# Redesigning a minibinder for a Fido domain-containing protein

The target is a Fido domain-containing protein from Deinococci.

Target sequence: MTFFWKVAALGYLIIQNHGFSDANKRTALLAMETTLQWNGQYPKWSQETKTLTMKLVGAGHLSLEGLRFALLAACGYNVDQYDDLKEL

Starting binder sequence: MTRDETPELLAELGENMKRENPNAKGFVRFLAAAFKRVYSGVDESSLSDRERRKFRRYAAELRRLAA

This is the structural model for those sequences.
Amino acid sequence: MTFFWKVAALGYLIIQNHGFSDANKRTALLAMETTLQWNGQYPKWSQETKTLTMKLVGAGHLSLEGLRFALLAACGYNVDQYDDLKEL
Amino acid sequence: MTRDETPELLAELGENMKRENPNAKGFVRFLAAAFKRVYSGVDESSLSDRERRKFRRYAAELRRLAA
């Protein structure tokens, strides 16, 4: 499992295993963002965008793959051109 | 969150991400496809007129953003 898949899986599992509370959404976001930042990735997304993303994950309308793509987009990548085989 | 709210949230997410990140068109295309998958599991005859209008509006908006 490559880096962005692992970060997405971390946040996704927190939401799916612990329910749809505001505290769980904040915990998932903190875990993902801390992991991204420690690995040199600095997502550019507003608090509103973060909240929308996690609401959709919690409702089952944004998949694990969808969350991974949101993280990639927030970190400035074009998801159509991102190559998992070139991750370090 | 109800099915009625999902089209709004997907469209807002697409709009925001595109505004905040110049390379987000690929993600918006993914959202448009995800919206179709969520909605394809729903019988349109079970939707109220209000729900159908919202669906059509936000489906069109996501397609425009993905263009």

Every structure and binding effect described here is a computational prediction, not a measurement.

## T6I/N16S/F30H

T6I/N16S/F30H leaves the binder with a tighter predicted hold than the starting design has. In helix 1, N16 only grazes the target, whereas S16 hydrogen-bonds to target T49. I6 gives up threonine's hydrogen bond to target H61 but still rests against it, and in helix 2, H30 covers the same patch as the phenylalanine.

Binder R19 also gains a salt bridge to target E48, while binder E12 no longer sits close to that like charge. Better polar pairing may explain the gain, though no single replacement can claim it. This variant becomes the working design.

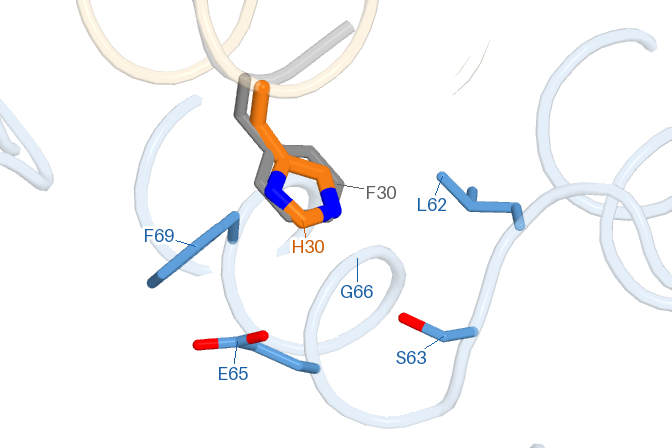
F30H beside target E65, G66 and F69, with the old side chain in gray, the new one in orange and target residues in blue. Throughout, dashed lines are the polar contacts of just the one model drawn; the text goes by what most predictions agree on, which may be fewer bonds.

## V42I/S45A/E51Q

Checked in silico, V42I/S45A/E51Q looks like an upgrade. Binder positions 42 and 45 lie in a loop and 51 in helix 3, and none makes lasting contact with the target before or after. Elsewhere, binder I6 now meets target L56 and binder L13 meets target T49, so the effect may be indirect. All three replacements carry forward.

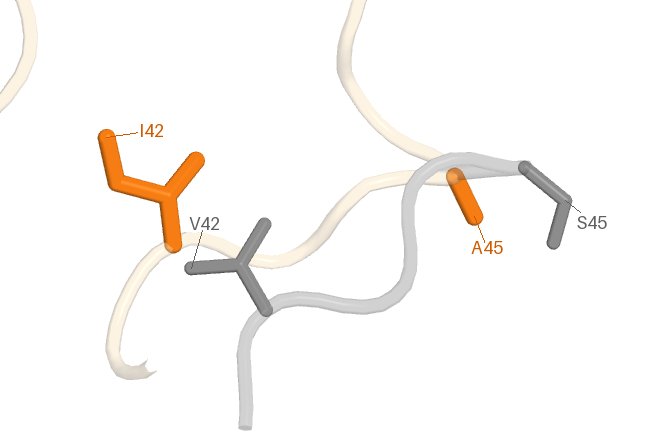
V42I and S45A, with the old binder laid onto the new pose and no target residue near enough to draw.

## L9R/R29E/H30M

The L9R/R29E/H30M change is predicted to hurt binding. In helix 2, binder R29 forms a salt bridge with target D80, and glutamate turns that attraction into a meeting of negative charges. In helix 1, R9 keeps leucine's contact with target L52 but loses L56. M30 adds target L62, apparently too little to compensate. The working design stays as it is.

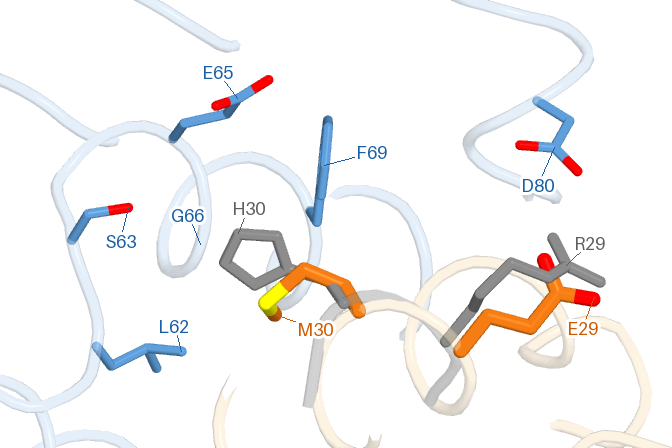
H30M and R29E with target L62, G66, F69 and D80.

## S16T/N21I/N23Y

The modelling puts S16T/N21I/N23Y down as likely looser than the working design. Binder T16 preserves the hydrogen bond to target T49. In the loop after helix 1, however, N21 and N23 bond to the target backbone at K44 and G76, and both bonds disappear. Isoleucine has no polar group to offer, and tyrosine instead lies against target Y77 and N78. Binder M17 also loses much of its packing, suggesting that this loop helps seat it. The variant is dropped.

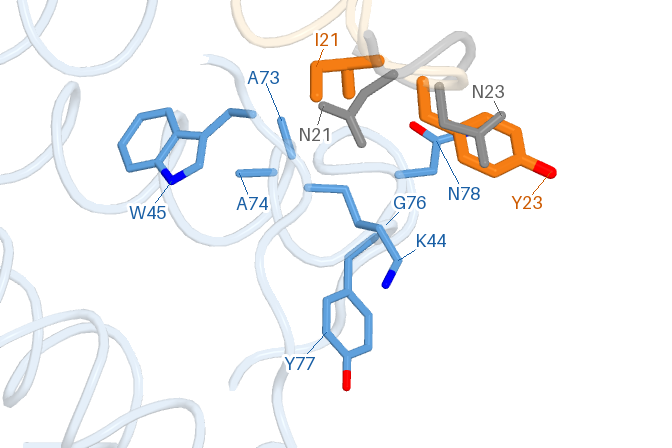
N21I and N23Y among target K44, A73, G76, Y77 and N78.

## L10Y/A24L/G26D

L10Y/A24L/G26D leaves the predicted hold far looser. In the working design, L10 of helix 1 touches target L56, while loop residue A24 and G26 of helix 2 only skim the surface. The variant cannot be placed reliably, so its contacts are unknown. All three side chains grow and might cause crowding, and an aspartate at 26 could be repelled by target D80. None is kept.

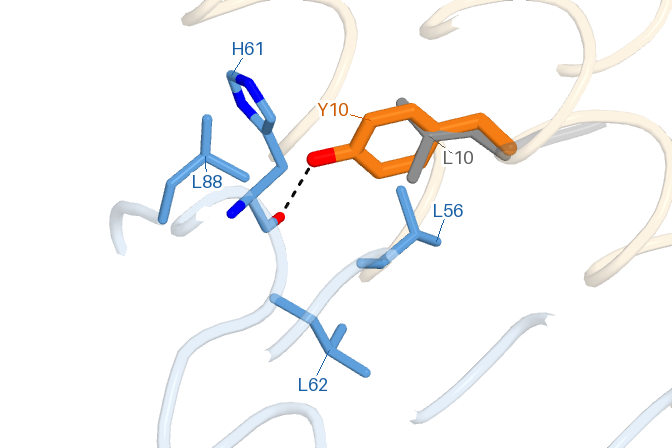
L10Y with target L56, H61 and L62.

## M1Q/E12Y/M17V

On computation, M1Q/E12Y/M17V looks like a downgrade. From helix 1, binder M17 reaches a largely nonpolar patch formed by target W45, T49, A70, A73 and A74. The shorter, branched valine hardly reaches it, and binder N21 switches to other backbone partners.

At the binder's tip, Q1 loses most of methionine's contact with target K55 and A59, while Y12 sits on target L52 as glutamate does. Lost packing is a plausible cause, and the working design stands.

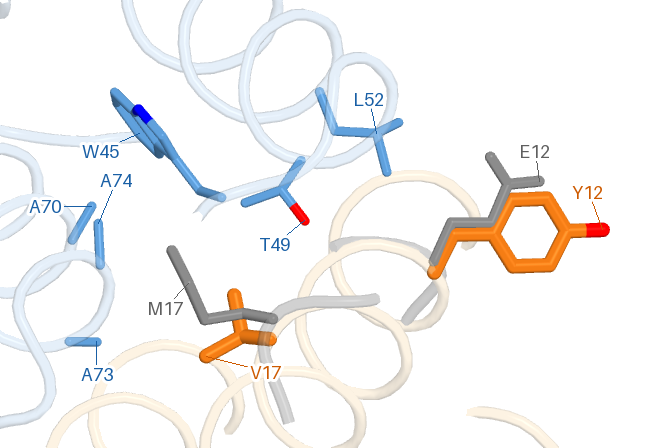
M17V and E12Y with target W45, T49, L52, A70, A73 and A74.

## M17I/F27L/H30F

The M17I/F27L/H30F change hurts modelled binding badly. Isoleucine, like valine, fails to fill the space of binder M17, suggesting that reach and shape matter as well as hydrophobicity. In helix 2, L27 loses target A73, and F30 trades target F69 for L62. Binder E20 and N21 also lose their bonds to the target backbone at S46 and K44. New backbone bonds appear elsewhere without rescuing the variant, which is set aside.

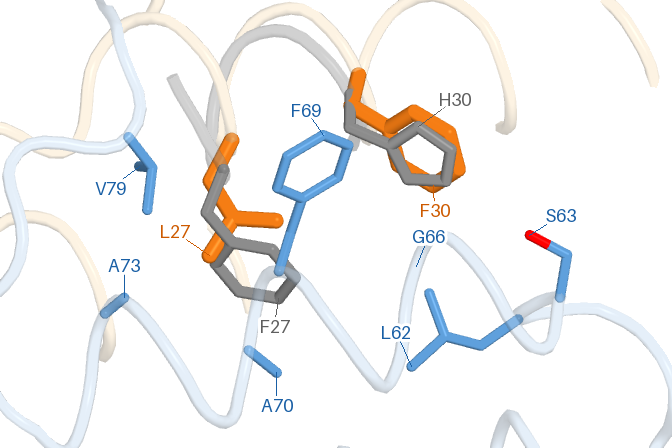
F27L and H30F against target L62, G66, F69, A70 and A73.

## L9E/A24F/G26Y

L9E/A24F/G26Y is expected to bind far more loosely than the working design. No dependable arrangement of the complex emerges, so only the old contacts offer clues. Binder L9 lies on target L52 and L56, an oily surface that offers a carboxylate little. Aromatic rings at binder positions 24 and 26 may also need more room than exists so near the target. These replacements are discarded.

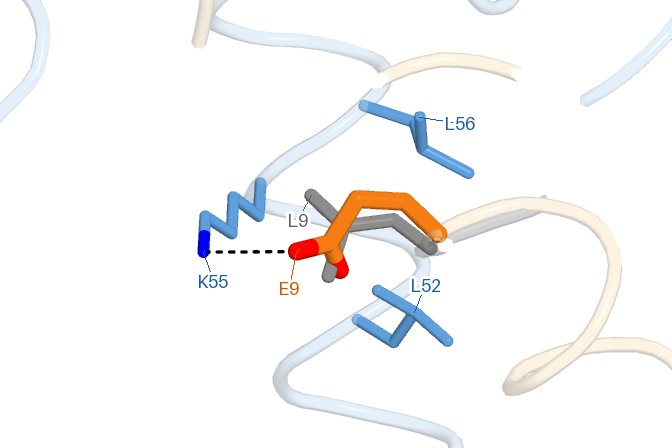
L9E next to target L52, K55 and L56.

## E12A/S16E/E20R

With E12A/S16E/E20R, the computed hold is much looser. Near the end of helix 1, binder E20 rests on target W45 and S46, and hydrogen-bonds to the S46 backbone and the S46 and T49 side chains. A carboxylate can accept such bonds, whereas arginine is a donor.

The variant also replaces binder S16, another partner of target T49, and shortens binder E12, which touches target L52. Its position is too uncertain to show which change matters most, and it goes no further.

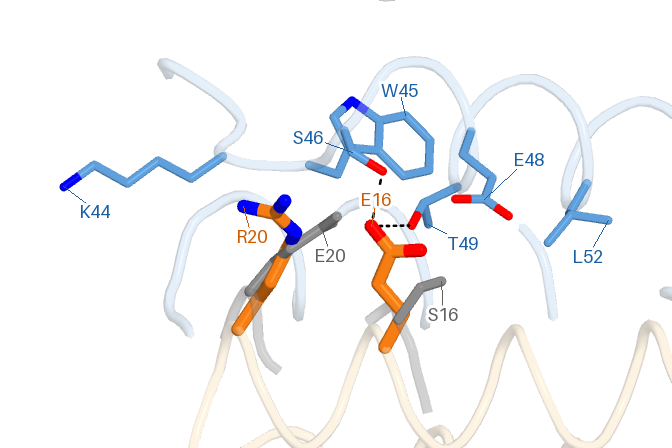
E20R and S16E with target W45, S46, E48 and T49.

## L9T/K36E/Y39R

In silico, L9T/K36E/Y39R comes out as an upgrade. Although smaller and more polar than leucine, binder T9 still touches both target L52 and L56, which arginine did not manage. Positions 36 and 39 in helix 2 have no persistent target contact in either version. Binder M1 gains target L56 as binder I6 loses it, and binder L13 picks up target T53. These small shifts do not clearly explain the gain. The variant becomes the working design.

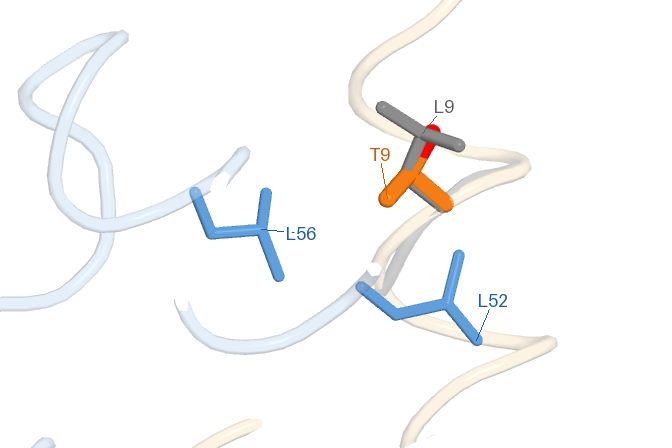
L9T beside target L52 and L56.

## E20Y/G26E/L31V

The E20Y/G26E/L31V change is predicted to hurt binding severely. The model finds no trustworthy placement for this binder. Tyrosine probably cannot reproduce the hydrogen bonds that binder E20 makes to target S46 and T49, and E26 would again bring an acid near target D80. L31 in helix 2 only brushes target L62, so its part is unclear. Nothing carries forward.

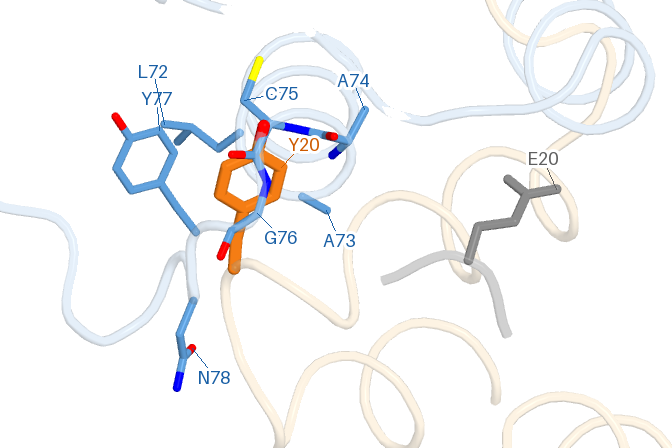
E20Y, with the variant laid onto the earlier design's pose and target residues L72 through N78 drawn.

## E20M/F27M/V38K

The prediction for E20M/F27M/V38K is a far looser binder than the working design. How it would sit is unresolved, but each replacement alters a residue in contact. Methionine at 20 has roughly glutamate's length without its carboxylate. At 27, it removes the ring lying on target F69, A70 and A73. In helix 2, lysine puts a charge where V38 meets target H61. The working design is retained.

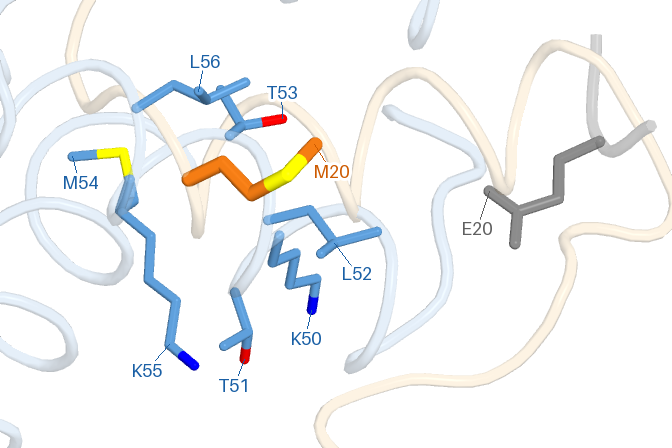
E20M, with the variant superimposed on the earlier design's pose and target residues K50 through L56 drawn.

## E20T/F27N/A34G

E20T/F27N/A34G greatly loosens the modelled hold. There is again no reliable complex to inspect. Threonine can hydrogen-bond but may be too short to stand in for binder E20, and asparagine offers little of binder F27's nonpolar surface. Binder A34 has only a glancing contact with target H61, though glycine there could destabilize helix 2. The variant is not adopted.

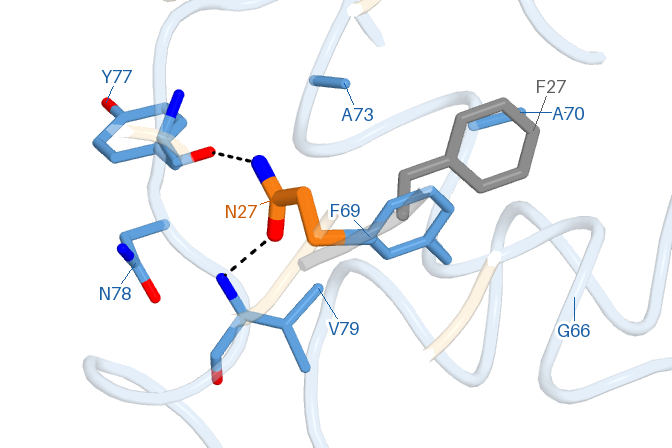
F27N with target F69, A70, A73 and V79.

## R3P/P7L/F55H

Checked computationally, R3P/P7L/F55H looks like a step up. Positions 3 and 7 in helix 1 and 55 in helix 3 make no sustained target contact before or after, and the only interface difference is that binder M1 leaves target L56. The contacts therefore do not explain the result. Proline generally fits the start of a helix better than its interior, so the binder's own fold may benefit. All three replacements join the working design.

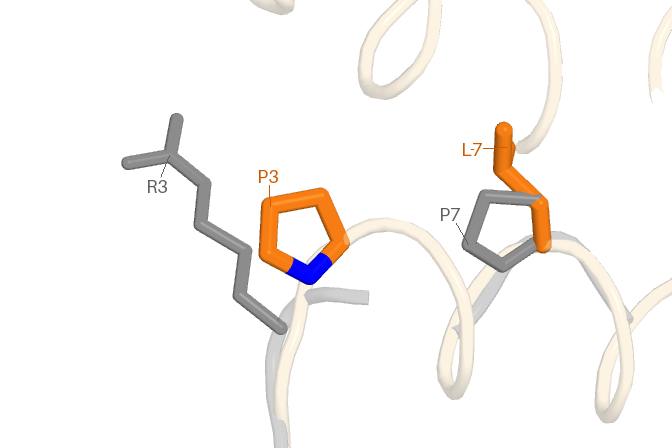
R3P and P7L, with no target residue close enough to draw.

## M17R/N21V/H30G

The M17R/N21V/H30G change sharply weakens predicted binding. With no credible placement for the variant, the reasons are inferred from the working design. Arginine would bring a charge into the mostly nonpolar site of binder M17. Valine cannot make binder N21's side-chain bond to the backbone of target K44, and glycine at 30 removes the ring covering target G66 and F69. The variant is left behind.

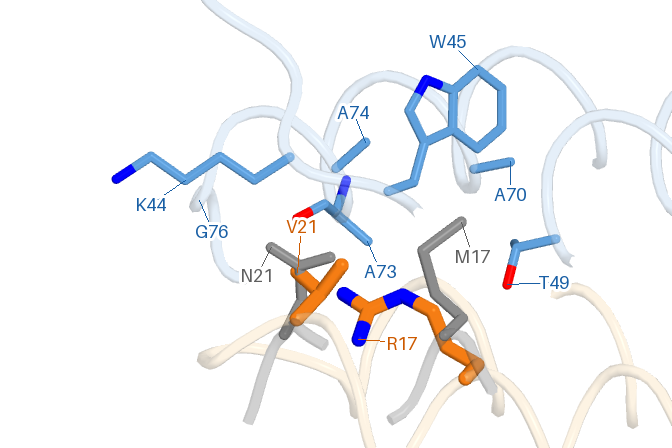
M17R and N21V with target K44, W45, A70, A73 and A74.

## M1L/E20K/F27Y

M1L/E20K/F27Y is computed as likely looser than the working design. Binder L1 keeps the contacts with target K55 and A59, and binder Y27 keeps those with target F69, A70 and A73. K20, though, loses glutamate's hydrogen bonds and scarcely reaches target K44 and S46, making it the leading suspect. Binder E12 also leaves target L52 and approaches the like charge of target E48. The working design is unchanged.

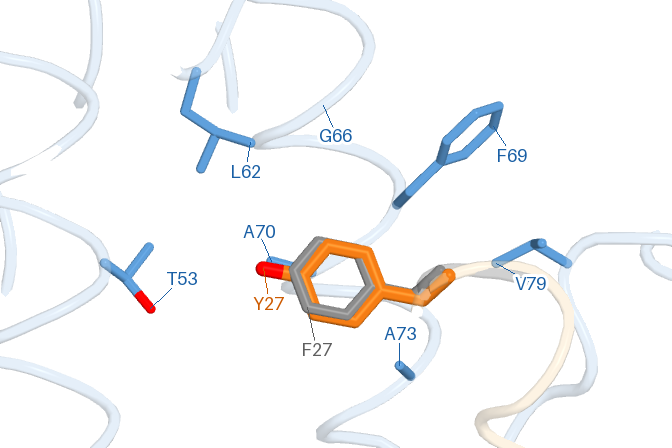
F27Y against target F69, A70 and A73.

## R19K/N23D/K25A

R19K/N23D/K25A leaves the predicted hold about as it was. In helix 1, K19 loses arginine's salt bridge to target E48. In the loop, D23 stays against target N78 but cannot donate asparagine's hydrogen bond to the backbone of target G76. A25 in helix 2 gives up only a faint contact. Both lost polar links appear dispensable in this combination, but with no gain, the replacements are not kept.

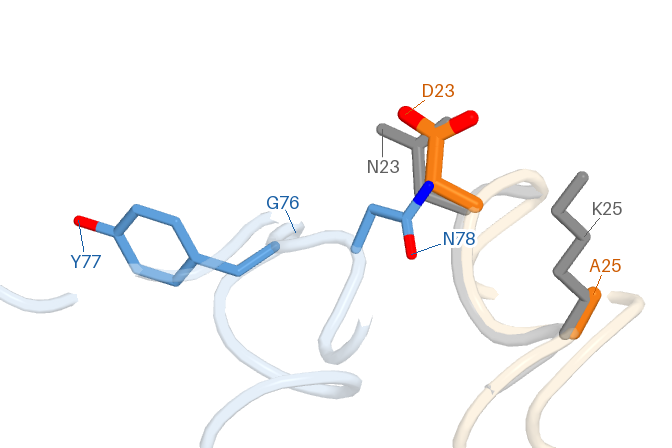
N23D and K25A near target G76, Y77 and N78.

## I6T/L13V/F27N

In silico, I6T/L13V/F27N looks like a major downgrade. Binder T6 recovers its original hydrogen bond to target H61. In the middle of helix 1, V13 loses target T49 and T53 while keeping L52 and adding L56, and binder N27 loses target A70.

The salt bridge from binder R19 and the hydrogen bond from binder N23 vanish too. Since the previous variant tolerates those losses, reduced nonpolar bulk at 13 and 27 seems the likelier cause. The variant is dropped.

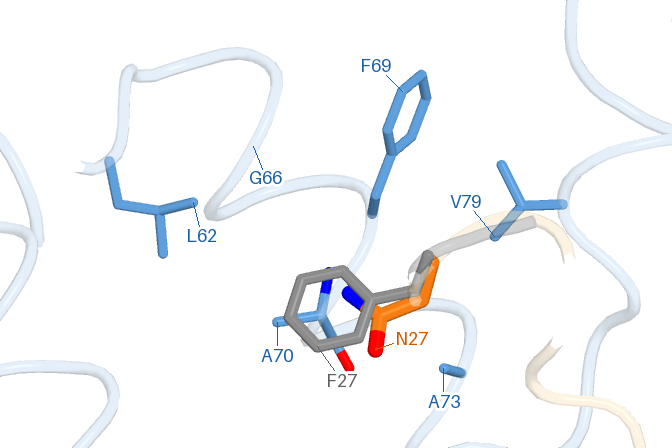
F27N among target G66, F69, A70 and A73.

## The final design

The best design is the one produced by R3P/P7L/F55H, which also carries T6I/N16S/F30H, V42I/S45A/E51Q and L9T/K36E/Y39R. It is predicted to bind far better than the start, with a confidently modelled interface.

Final binder sequence: MTPDEILETLAELGESMKRENPNAKGFVRHLAAAFERVRSGIDEASLSDRQRRKHRRYAAELRRLAA

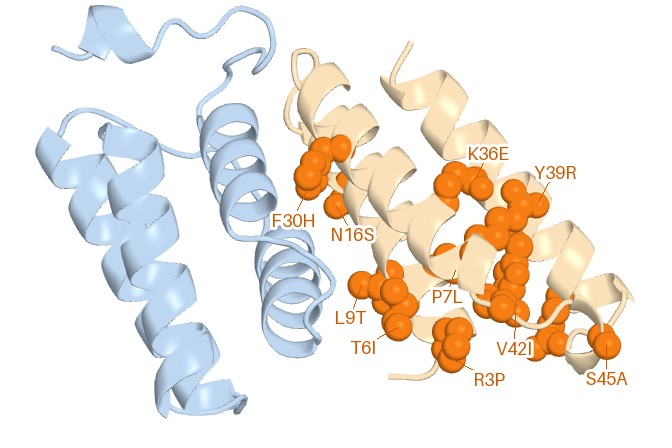
The whole final complex, with the target in pale blue, the binder in pale orange and side chains that differ from the start as orange spheres.

## What this target wants from a binder

The predictions favor a nonpolar center built on binder L13, M17 and F27. That means leucine against target T49, L52 and T53, a long, unbranched side chain reaching target W45, A73 and A74, and an aromatic ring on target F69, A70 and A73. Beside this center they favor hydrogen bonds, from binder E20 to target S46 and T49 and from binder N21 to the backbone of target K44. Every variant that alters one of these five positions fares worse, although each replacement is tested alongside others.

Around the edge, the favored designs have a small hydroxyl side chain at 16 for target T49, a positive charge at 29 for target D80, and histidine at 30 over target G66 and F69. Leucine or threonine at 9 spans target L52 and L56. Binder R19 and N23 look more negotiable, and positions away from the interface are worth exploring, since two predicted gains come entirely from them.

The predictions argue against branched or charged residues at binder position 17, losing the carboxylate at 20 or the ring at 27, and nonpolar residues at 21. More tentatively, they also disfavor a charge at 9, added bulk at 24 and 26, and acids facing target D80.